The site on nitrogen regulatory protein PII poses a mixed chemical problem: its helices present hydrophobic side chains right beside acidic and basic ones. A binder has to cover the greasy parts without burying a charge that has no partner. The binder here is a 112-residue nanobody. All the structures and effects below are computational predictions, judged at the interface, and none is measured.

Target sequence: MKKVECILRPGKLEEVKDALSRFGVKGMTVYQVMGCGLQGGRKEVYRGTELTINLLPKIKMEIVVADKDADEIVAIITKTAKTGQIGDGKIFISPVENVVRIRTGESAESAI

Starting nanobody: EVQLVESGGGLVQAGGSLRLSCVASGIIVRDNPIAWYRQPPGNERDWVATIFDDFTVDADSVKGRFTVSRDNAKNTLYLQMNSLEPEDTATYYCWDRLSKIWGQGTLVTVSS

Predicted structure:
Amino acid sequence: MKKVECILRPGKLEEVKDALSRFGVKGMTVYQVMGCGLQGGRKEVYRGTELTINLLPKIKMEIVVADKDADEIVAIITKTAKTGQIGDGKIFISPVENVVRIRTGESAESAI
Amino acid sequence: EVQLVESGGGLVQAGGSLRLSCVASGIIVRDNPIAWYRQPPGNERDWVATIFDDFTVDADSVKGRFTVSRDNAKNTLYLQMNSLEPEDTATYYCWDRLSKIWGQGTLVTVSS
């Protein structure tokens, strides 16, 4: 099993959610977060004053999928969320040892 | 009963092209996410490309070279494979995500 975590532009949440839902993904968790990437590590000067580097609003979406589905899910998210501009976000993929559905005690892939 | 039948495999020289077909019965290809997978000799099955609704995604390894499409009237999926390389040698399968049914596969051999 894989956990797929993506950092998205806030304006891309609905498109990504809709694409994944049409594909058959039902379970997802969404977080409102603050983040920075390539541009956020630079200091800027405005009228002779150094500006503070700021975090920007982003969306984090989290999904657990079967191992064989992970590449498809990544491709769907990438195609849907991409603008080609800096700040499009990132996708993190990690192994998941086990999943337990709290209501039933089902585990592993039957729980996702 | 869901059945998927692949055809169109064969021997082809590097740089060549093939078109694979996947004829479905027991499901409507328009309404289901259906994928192409491939299994290189001695390896696990790898995702190649998926079509659902009017949306397509493909694996990085085949991007720009393979195109998935469907003919809803014939209830058939296609995989157009161009610029074939020896590493594309595999048995190619259809996979229906909703029914969890695999086709029997069609062998593609790409010679150098």

Numbering runs sequentially along each chain, rather than following an antibody scheme. On the target, Phe23, Ala75 and Ile76 supply nonpolar surface, Arg22, Lys68 and Lys79 positive charge, and Asp69, Asp71 and Glu72 negative charge. Every mutation is in the nanobody and is made on the baseline, meaning the best design so far.

## Variant 1: position 97

The mutation is arginine 97 to lysine, in CDR3. Arg97 packs against the target's Phe23, hydrogen bonds to its backbone and forms a salt bridge with Asp69, while sitting near the like charge of Lys68. With lysine, the binder may well bind about as it did before, so the baseline stays.

Lys97 keeps the packing and the salt bridge, giving up the hydrogen bond and the close approach to Lys68. A long, positive side chain seems to cover the essentials.

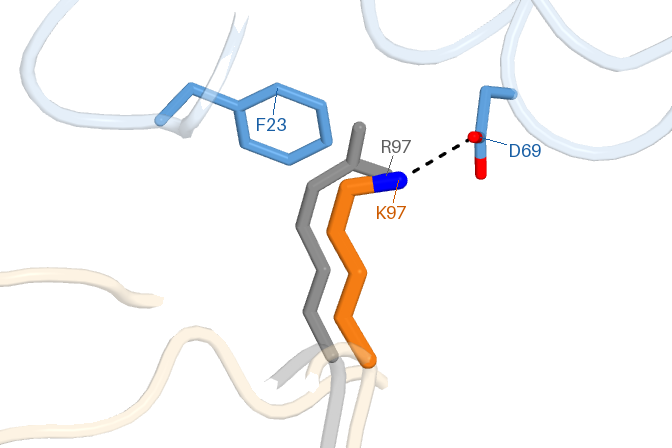
Arginine 97 to lysine beside Phe23 and Asp69, with the old side chain in gray, the new one in orange and target residues in blue. Each close-up shows one of several predicted models, with close polar atoms joined by dashes; a bond that most other predictions lack is treated as absent in the text.

## Variant 2: positions 33 and 53

This variant pairs proline 33 to glutamate in CDR1 with aspartate 53 to serine in CDR2. Pro33 rests on the target's Phe23, and Asp53 forms a salt bridge with its Arg22. Against the baseline, the pair is predicted to make a poorer binder.

Glu33 lies against Arg22 without a salt bridge, Ser53 only grazes it, and the binder's Phe52 loses Phe23. Reduced cover on that ring and the missing charge pair could both contribute.

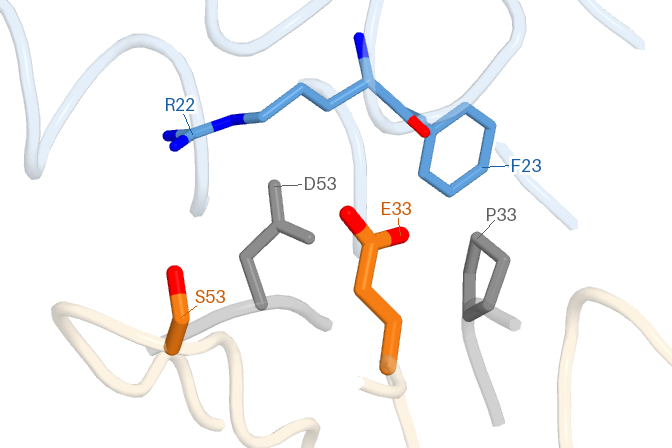
Proline 33 to glutamate and aspartate 53 to serine, near target Arg22 and Phe23.

## Variant 3: positions 55 and 57

Here CDR2 takes phenylalanine 55 to tryptophan and valine 57 to serine. Both original residues lie against the target's Ile76 and Lys79, and Val57 also covers Ala75. The result is a large loss of predicted affinity.

No reliable binding pose emerges. A bulkier ring and a small polar residue may both fit this nonpolar stretch badly, but their effects can't be separated.

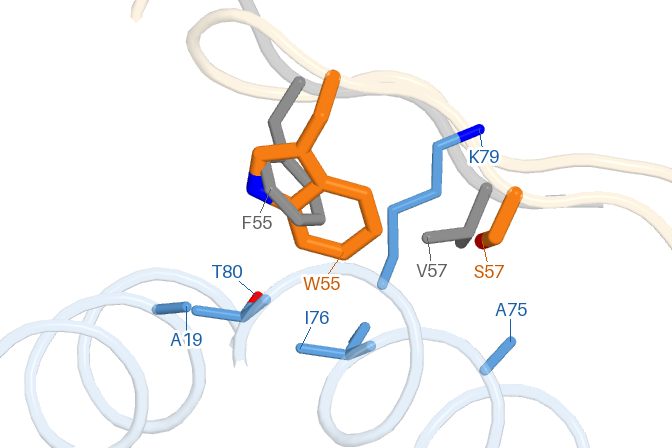
Phenylalanine 55 to tryptophan and valine 57 to serine, with target Ala19, Ala75, Ile76, Lys79 and Thr80.

## Variant 4: positions 53 and 55

Next come aspartate 53 to methionine and phenylalanine 55 to serine, changing the partner of the target's Arg22 and the ring on its Ile76 and Lys79. From what the model says, the pair likely diminishes binding.

Met53 touches Arg22 but cannot pair with its charge, while Ser55 leaves Ile76 and only brushes Lys79. Either loss could account for the result.

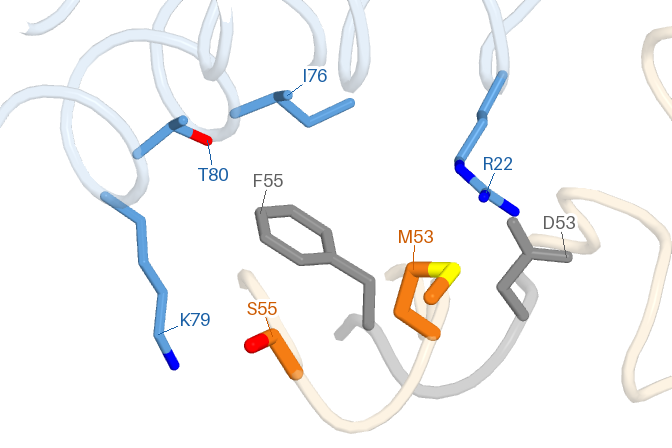
Aspartate 53 to methionine and phenylalanine 55 to serine, with target Arg22, Ile76, Lys79 and Thr80.

## Variant 5: position 98

The mutation is leucine 98 to asparagine, at a CDR3 position with no steady target contact. In the modelled complex, this variant binds more favorably and becomes the baseline.

Asn98 makes no steady contact either. Elsewhere, the binder's Tyr37 shifts its hydrogen bond from the backbone of target Lys68 to the side chain, Thr56 gains one to target Lys79, and Arg97 no longer crowds the charge of Lys68. The benefit is probably indirect, perhaps from the way the loop settles.

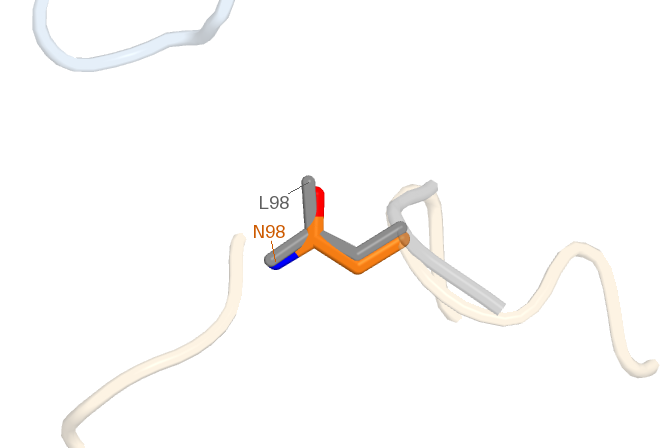
Leucine 98 to asparagine, with no target residue close enough to draw.

## Variant 6: positions 31 and 32

CDR1 takes aspartate 31 to leucine and asparagine 32 to histidine. Neither original residue touches the target consistently. With these mutations, predicted binding stays about the same, and the baseline is unchanged.

The new side chains also stay clear, which probably explains why such different chemistry is tolerated.

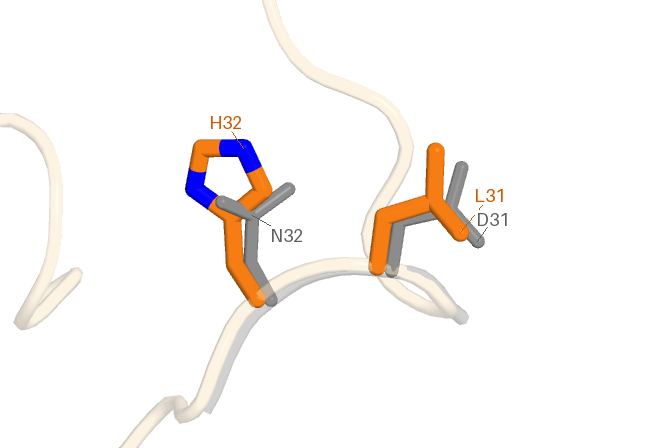
Aspartate 31 to leucine and asparagine 32 to histidine, with no target residue near enough to show.

## Variant 7: positions 32 and 33

This variant combines asparagine 32 to histidine with proline 33 to valine. Of the original pair, only Pro33 contacts the target, at Phe23. The combination is predicted to make a better binder, and both mutations join Asn98 in the baseline.

Val33 still sits on Phe23, His32 makes no steady contact, and the binder's Phe55 now reaches target Thr80. Valine may fit the ring better or relax the backbone constraint of proline, although no variant tests it alone.

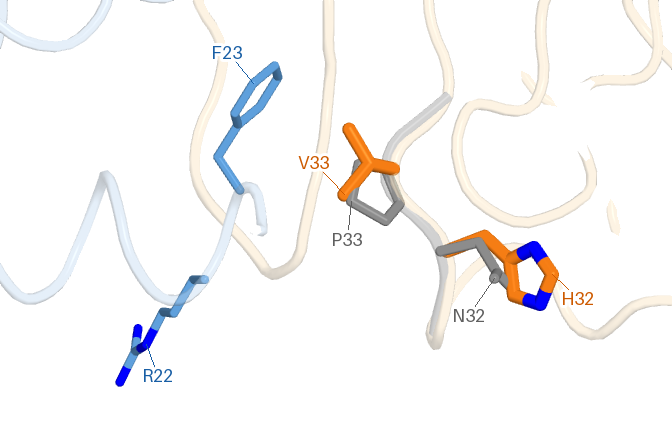
Asparagine 32 to histidine and proline 33 to valine, near target Arg22 and Phe23.

## Variant 8: position 52

The mutation is phenylalanine 52 to glutamine, in CDR2. Phe52 spans the target's Arg22, Phe23 and Ile76. Predicted affinity falls.

Gln52 keeps Arg22 and hydrogen bonds to the backbone of target Ala19, but leaves Phe23 and Ile76. The binder's Tyr37 also loses Lys68. The new polar contact apparently cannot repay the lost hydrophobic packing.

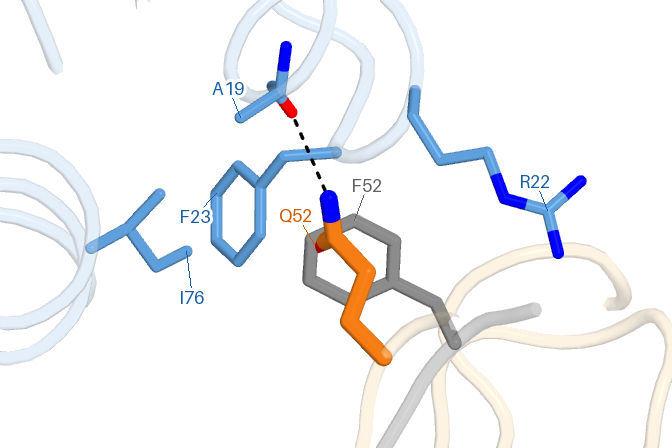
Phenylalanine 52 to glutamine, among target Ala19, Arg22, Phe23 and Ile76.

## Variant 9: position 52

Phenylalanine 52 to tryptophan changes the same ring on the target's Arg22, Phe23 and Ile76. According to the model, this likely weakens binding a great deal.

Trp52 retains Arg22 and Ile76 but misses Phe23. The binder's Phe55 comes off Ile76, and Tyr37 off Lys68. Being aromatic is evidently not enough, and the larger ring probably displaces its neighbors.

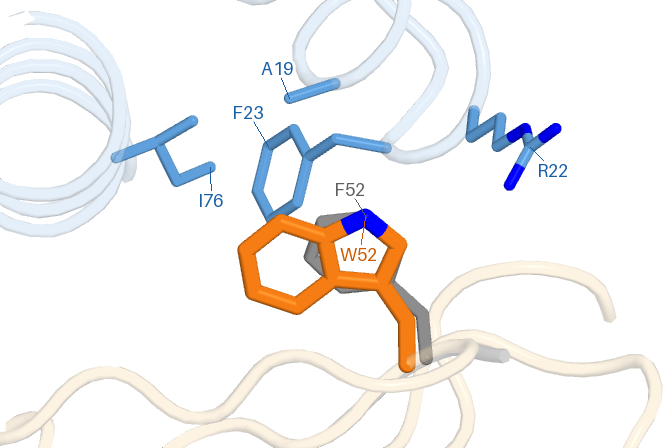
Phenylalanine 52 to tryptophan, with target Ala19, Arg22, Phe23 and Ile76.

## Variant 10: positions 52 and 55

Here the mutations are phenylalanine 52 to asparagine and phenylalanine 55 to histidine. Between them, the original rings cover the target's Arg22, Phe23, Ile76, Lys79 and Thr80. In the modelled complex, the variant binds far less favorably than the baseline.

The prediction settles on no convincing pose. Making both residues more polar plausibly removes too much of the hydrophobic core.

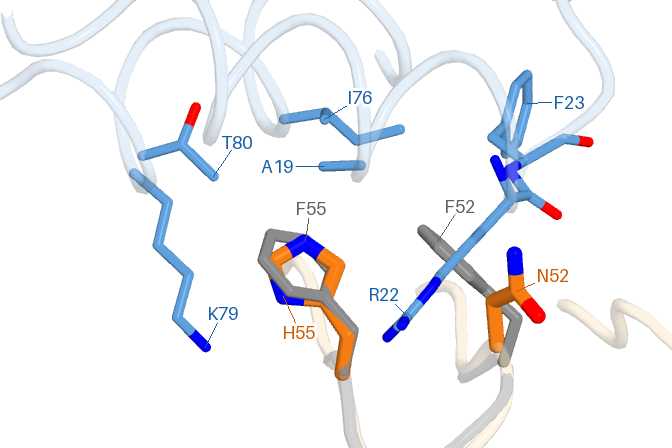
Phenylalanine 52 to asparagine and phenylalanine 55 to histidine, laid onto the earlier pose beside target Ala19, Arg22, Phe23, Ile76, Lys79 and Thr80.

## Variant 11: positions 53 and 55

This variant has aspartate 53 to glutamate and phenylalanine 55 to tyrosine. Asp53 pairs with the target's Arg22, and Phe55 lies on its Ile76, Lys79 and Thr80. With both mutations, the binder may well bind much less avidly.

Glu53 has no steady partner, Tyr55 only skims target Ala19 and Thr80, and the binder's Tyr37 and Trp95 lose Lys68. Both substitutions look conservative, but an extra methylene or hydroxyl may be enough to spoil a close fit.

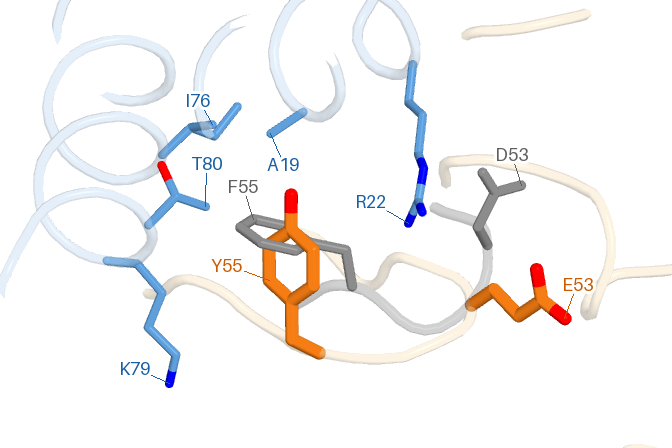
Aspartate 53 to glutamate and phenylalanine 55 to tyrosine, with target Ala19, Arg22, Ile76, Lys79 and Thr80.

## Variant 12: positions 52 and 97

Phenylalanine 52 to asparagine comes with arginine 97 to tryptophan. Both original residues touch the target's Phe23, and Arg97 also pairs with its Asp69. Against the baseline, this is predicted to be a far poorer binder.

The nanobody docks differently, with Asn52 hydrogen bonding to target Lys68 and Asp69, and Trp97 lying on Phe23, Glu72 and Ile76. These contacts seem a poor substitute for the original arrangement.

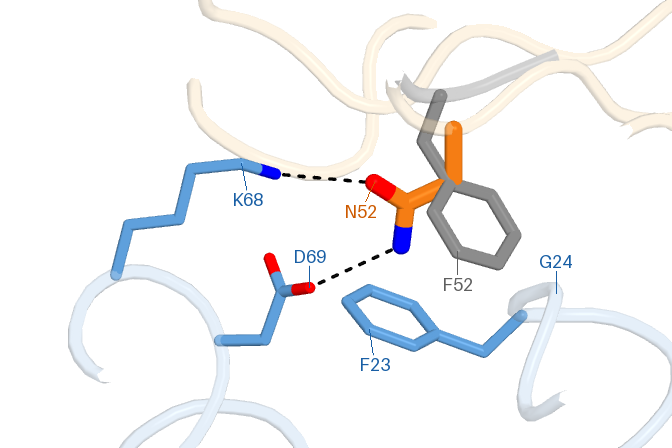
Phenylalanine 52 to asparagine, with the old binder laid onto the new pose near target Phe23, Gly24, Lys68 and Asp69.

## Variant 13: positions 52 and 97

The mutations are phenylalanine 52 to valine and arginine 97 to serine, again changing two residues that meet the target's Phe23. Predicted affinity drops sharply.

The pose shifts, Val52 reaches only target Ile76, and Ser97 scarcely touches Phe23 and has no salt bridge. The shorter side chains probably cannot span the distances involved.

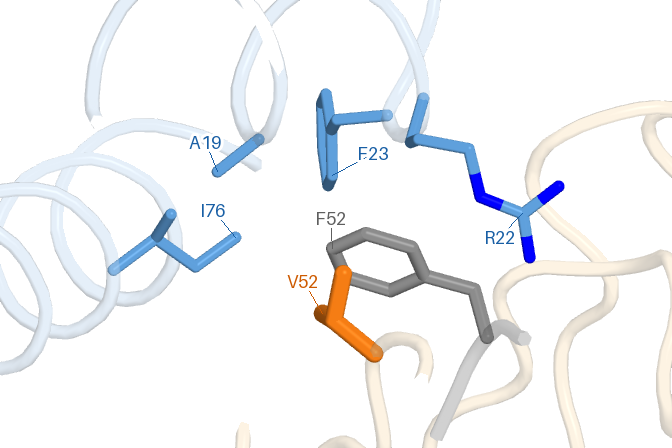
Phenylalanine 52 to valine, with target Ala19, Arg22, Phe23 and Ile76.

## Variant 14: position 52

Phenylalanine 52 to leucine puts an aliphatic group where the ring meets the target's Arg22, Phe23 and Ile76. The model suggests that this diminishes binding.

Leu52 contacts target Ala19, Arg22 and Phe23, but both it and the binder's Phe55 are now off Ile76. A new hydrogen bond from the binder's Asp31 backbone to Arg22 doesn't appear to compensate. No replacement tried here touches Phe23 and Ile76 together, which suggests that shape matters alongside hydrophobicity.

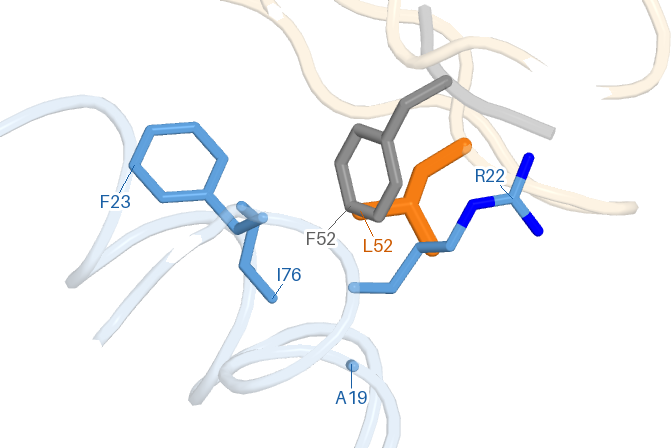
Phenylalanine 52 to leucine, among target Ala19, Arg22, Phe23 and Ile76.

## Variant 15: position 56

The mutation is threonine 56 to glycine, in CDR2. Thr56 hydrogen bonds through its backbone to the target's Lys79. In the modelled complex, the variant binds less favorably than the baseline.

Gly56 keeps that bond, so its own contacts don't explain the result. The binder's Phe55 loses target Thr80 and Tyr37 loses Lys68, possibly because glycine loosens the loop.

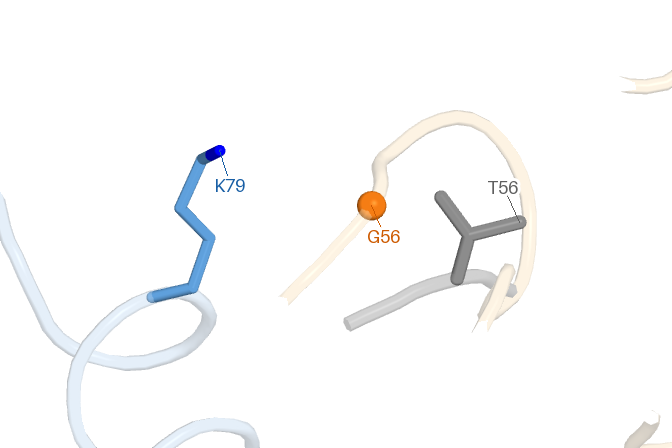
Threonine 56 to glycine, beside target Lys79.

## Variant 16: position 97

Arginine 97 to methionine changes the residue that engages the target's Phe23 and Asp69. With methionine, the binder may well bind far less avidly.

No dependable pose is found. Methionine is long and flexible like the tolerated lysine, but neutral, which points to the positive charge facing Asp69 as the key feature.

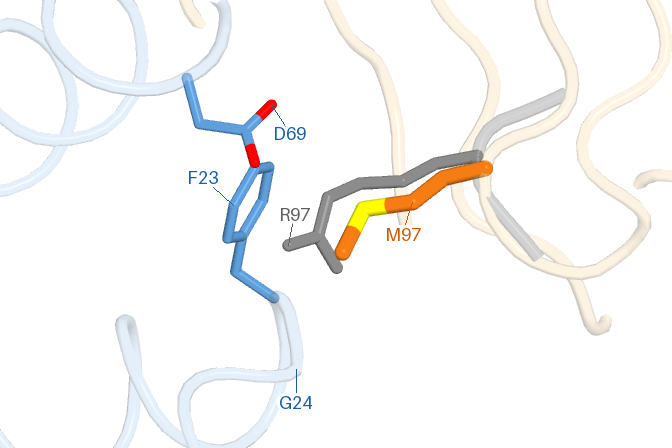
Arginine 97 to methionine, near target Phe23, Gly24 and Asp69.

## Variant 17: positions 57 and 97

This variant joins valine 57 to methionine with arginine 97 to leucine. Val57 covers the target's Ala75, Ile76 and Lys79, while Arg97 meets its Phe23 and Asp69. The pair is predicted to leave a much poorer binder.

The model cannot place it with confidence. Losing the charge at 97 could be sufficient, so this says little about Met57.

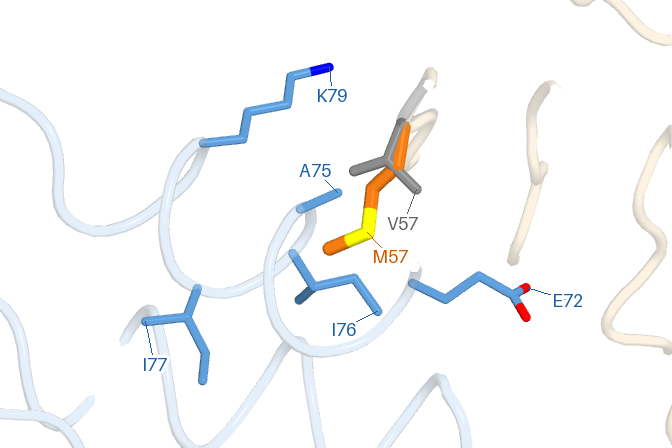
Valine 57 to methionine, laid onto the earlier pose with target Glu72, Ala75, Ile76, Ile77 and Lys79.

## Variant 18: position 35

The mutation is alanine 35 to glutamate, at the end of CDR1. Ala35 makes only glancing contact with the target's Glu72. The outcome is a large predicted loss of affinity.

There is no credible pose to inspect. In the baseline arrangement, glutamate would probably crowd the interface and put a negative charge against Glu72.

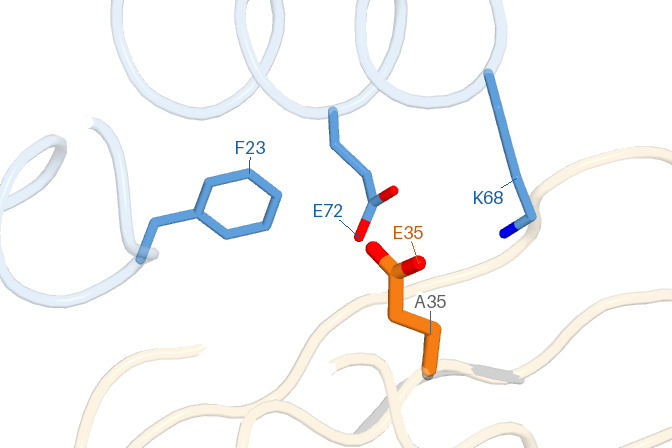
Alanine 35 to glutamate, laid onto the earlier pose near target Phe23, Lys68 and Glu72.

## What the predictions favor

The best design is variant 7, carrying asparagine 32 to histidine, proline 33 to valine and leucine 98 to asparagine. Its interface is confidently modelled, and it is predicted to bind far better than the start.

Final nanobody: EVQLVESGGGLVQAGGSLRLSCVASGIIVRDHVIAWYRQPPGNERDWVATIFDDFTVDADSVKGRFTVSRDNAKNTLYLQMNSLEPEDTATYYCWDRNSKIWGQGTLVTVSS

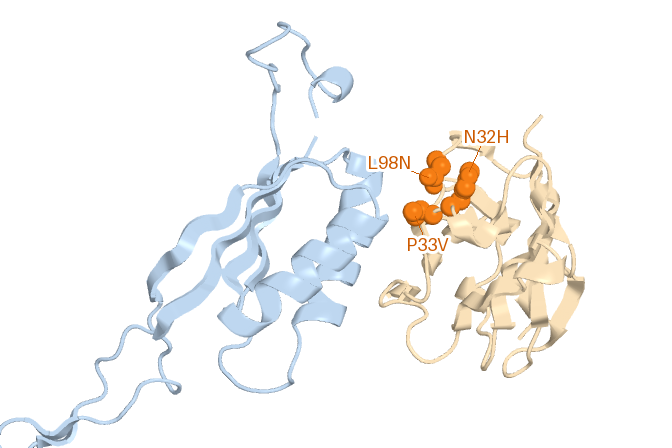
The final complex, with the target in pale blue, the binder in pale orange and side chains that differ from the start as orange spheres.

The predictions favor a closely fitted hydrophobic center. The binder's Phe52 bridges target Phe23 and Ile76, Val33 adds compact cover on Phe23, and Phe55 and Val57 lie along Ile76 and Lys79. Around these, they favor matched charges: arginine or lysine at 97 for target Asp69, and aspartate at 53 for Arg22, though 53, 55 and 57 are only ever changed in pairs of mutations.

The binder's Tyr37 and Thr50 hydrogen bond to target Glu72, Trp47 covers Asp71, Glu72 and Ala75, and Tyr37, Trp95 and Trp102 meet Lys68. None of these is mutated, so their roles rest on the modelled contacts.

The changes to avoid, on these predictions, are resizing or adding polarity to the central phenylalanines, a neutral residue at 97, glycine at 56 and an acid at 35. The room for improvement appears to lie beside the main contacts, around positions 32, 33 and 98.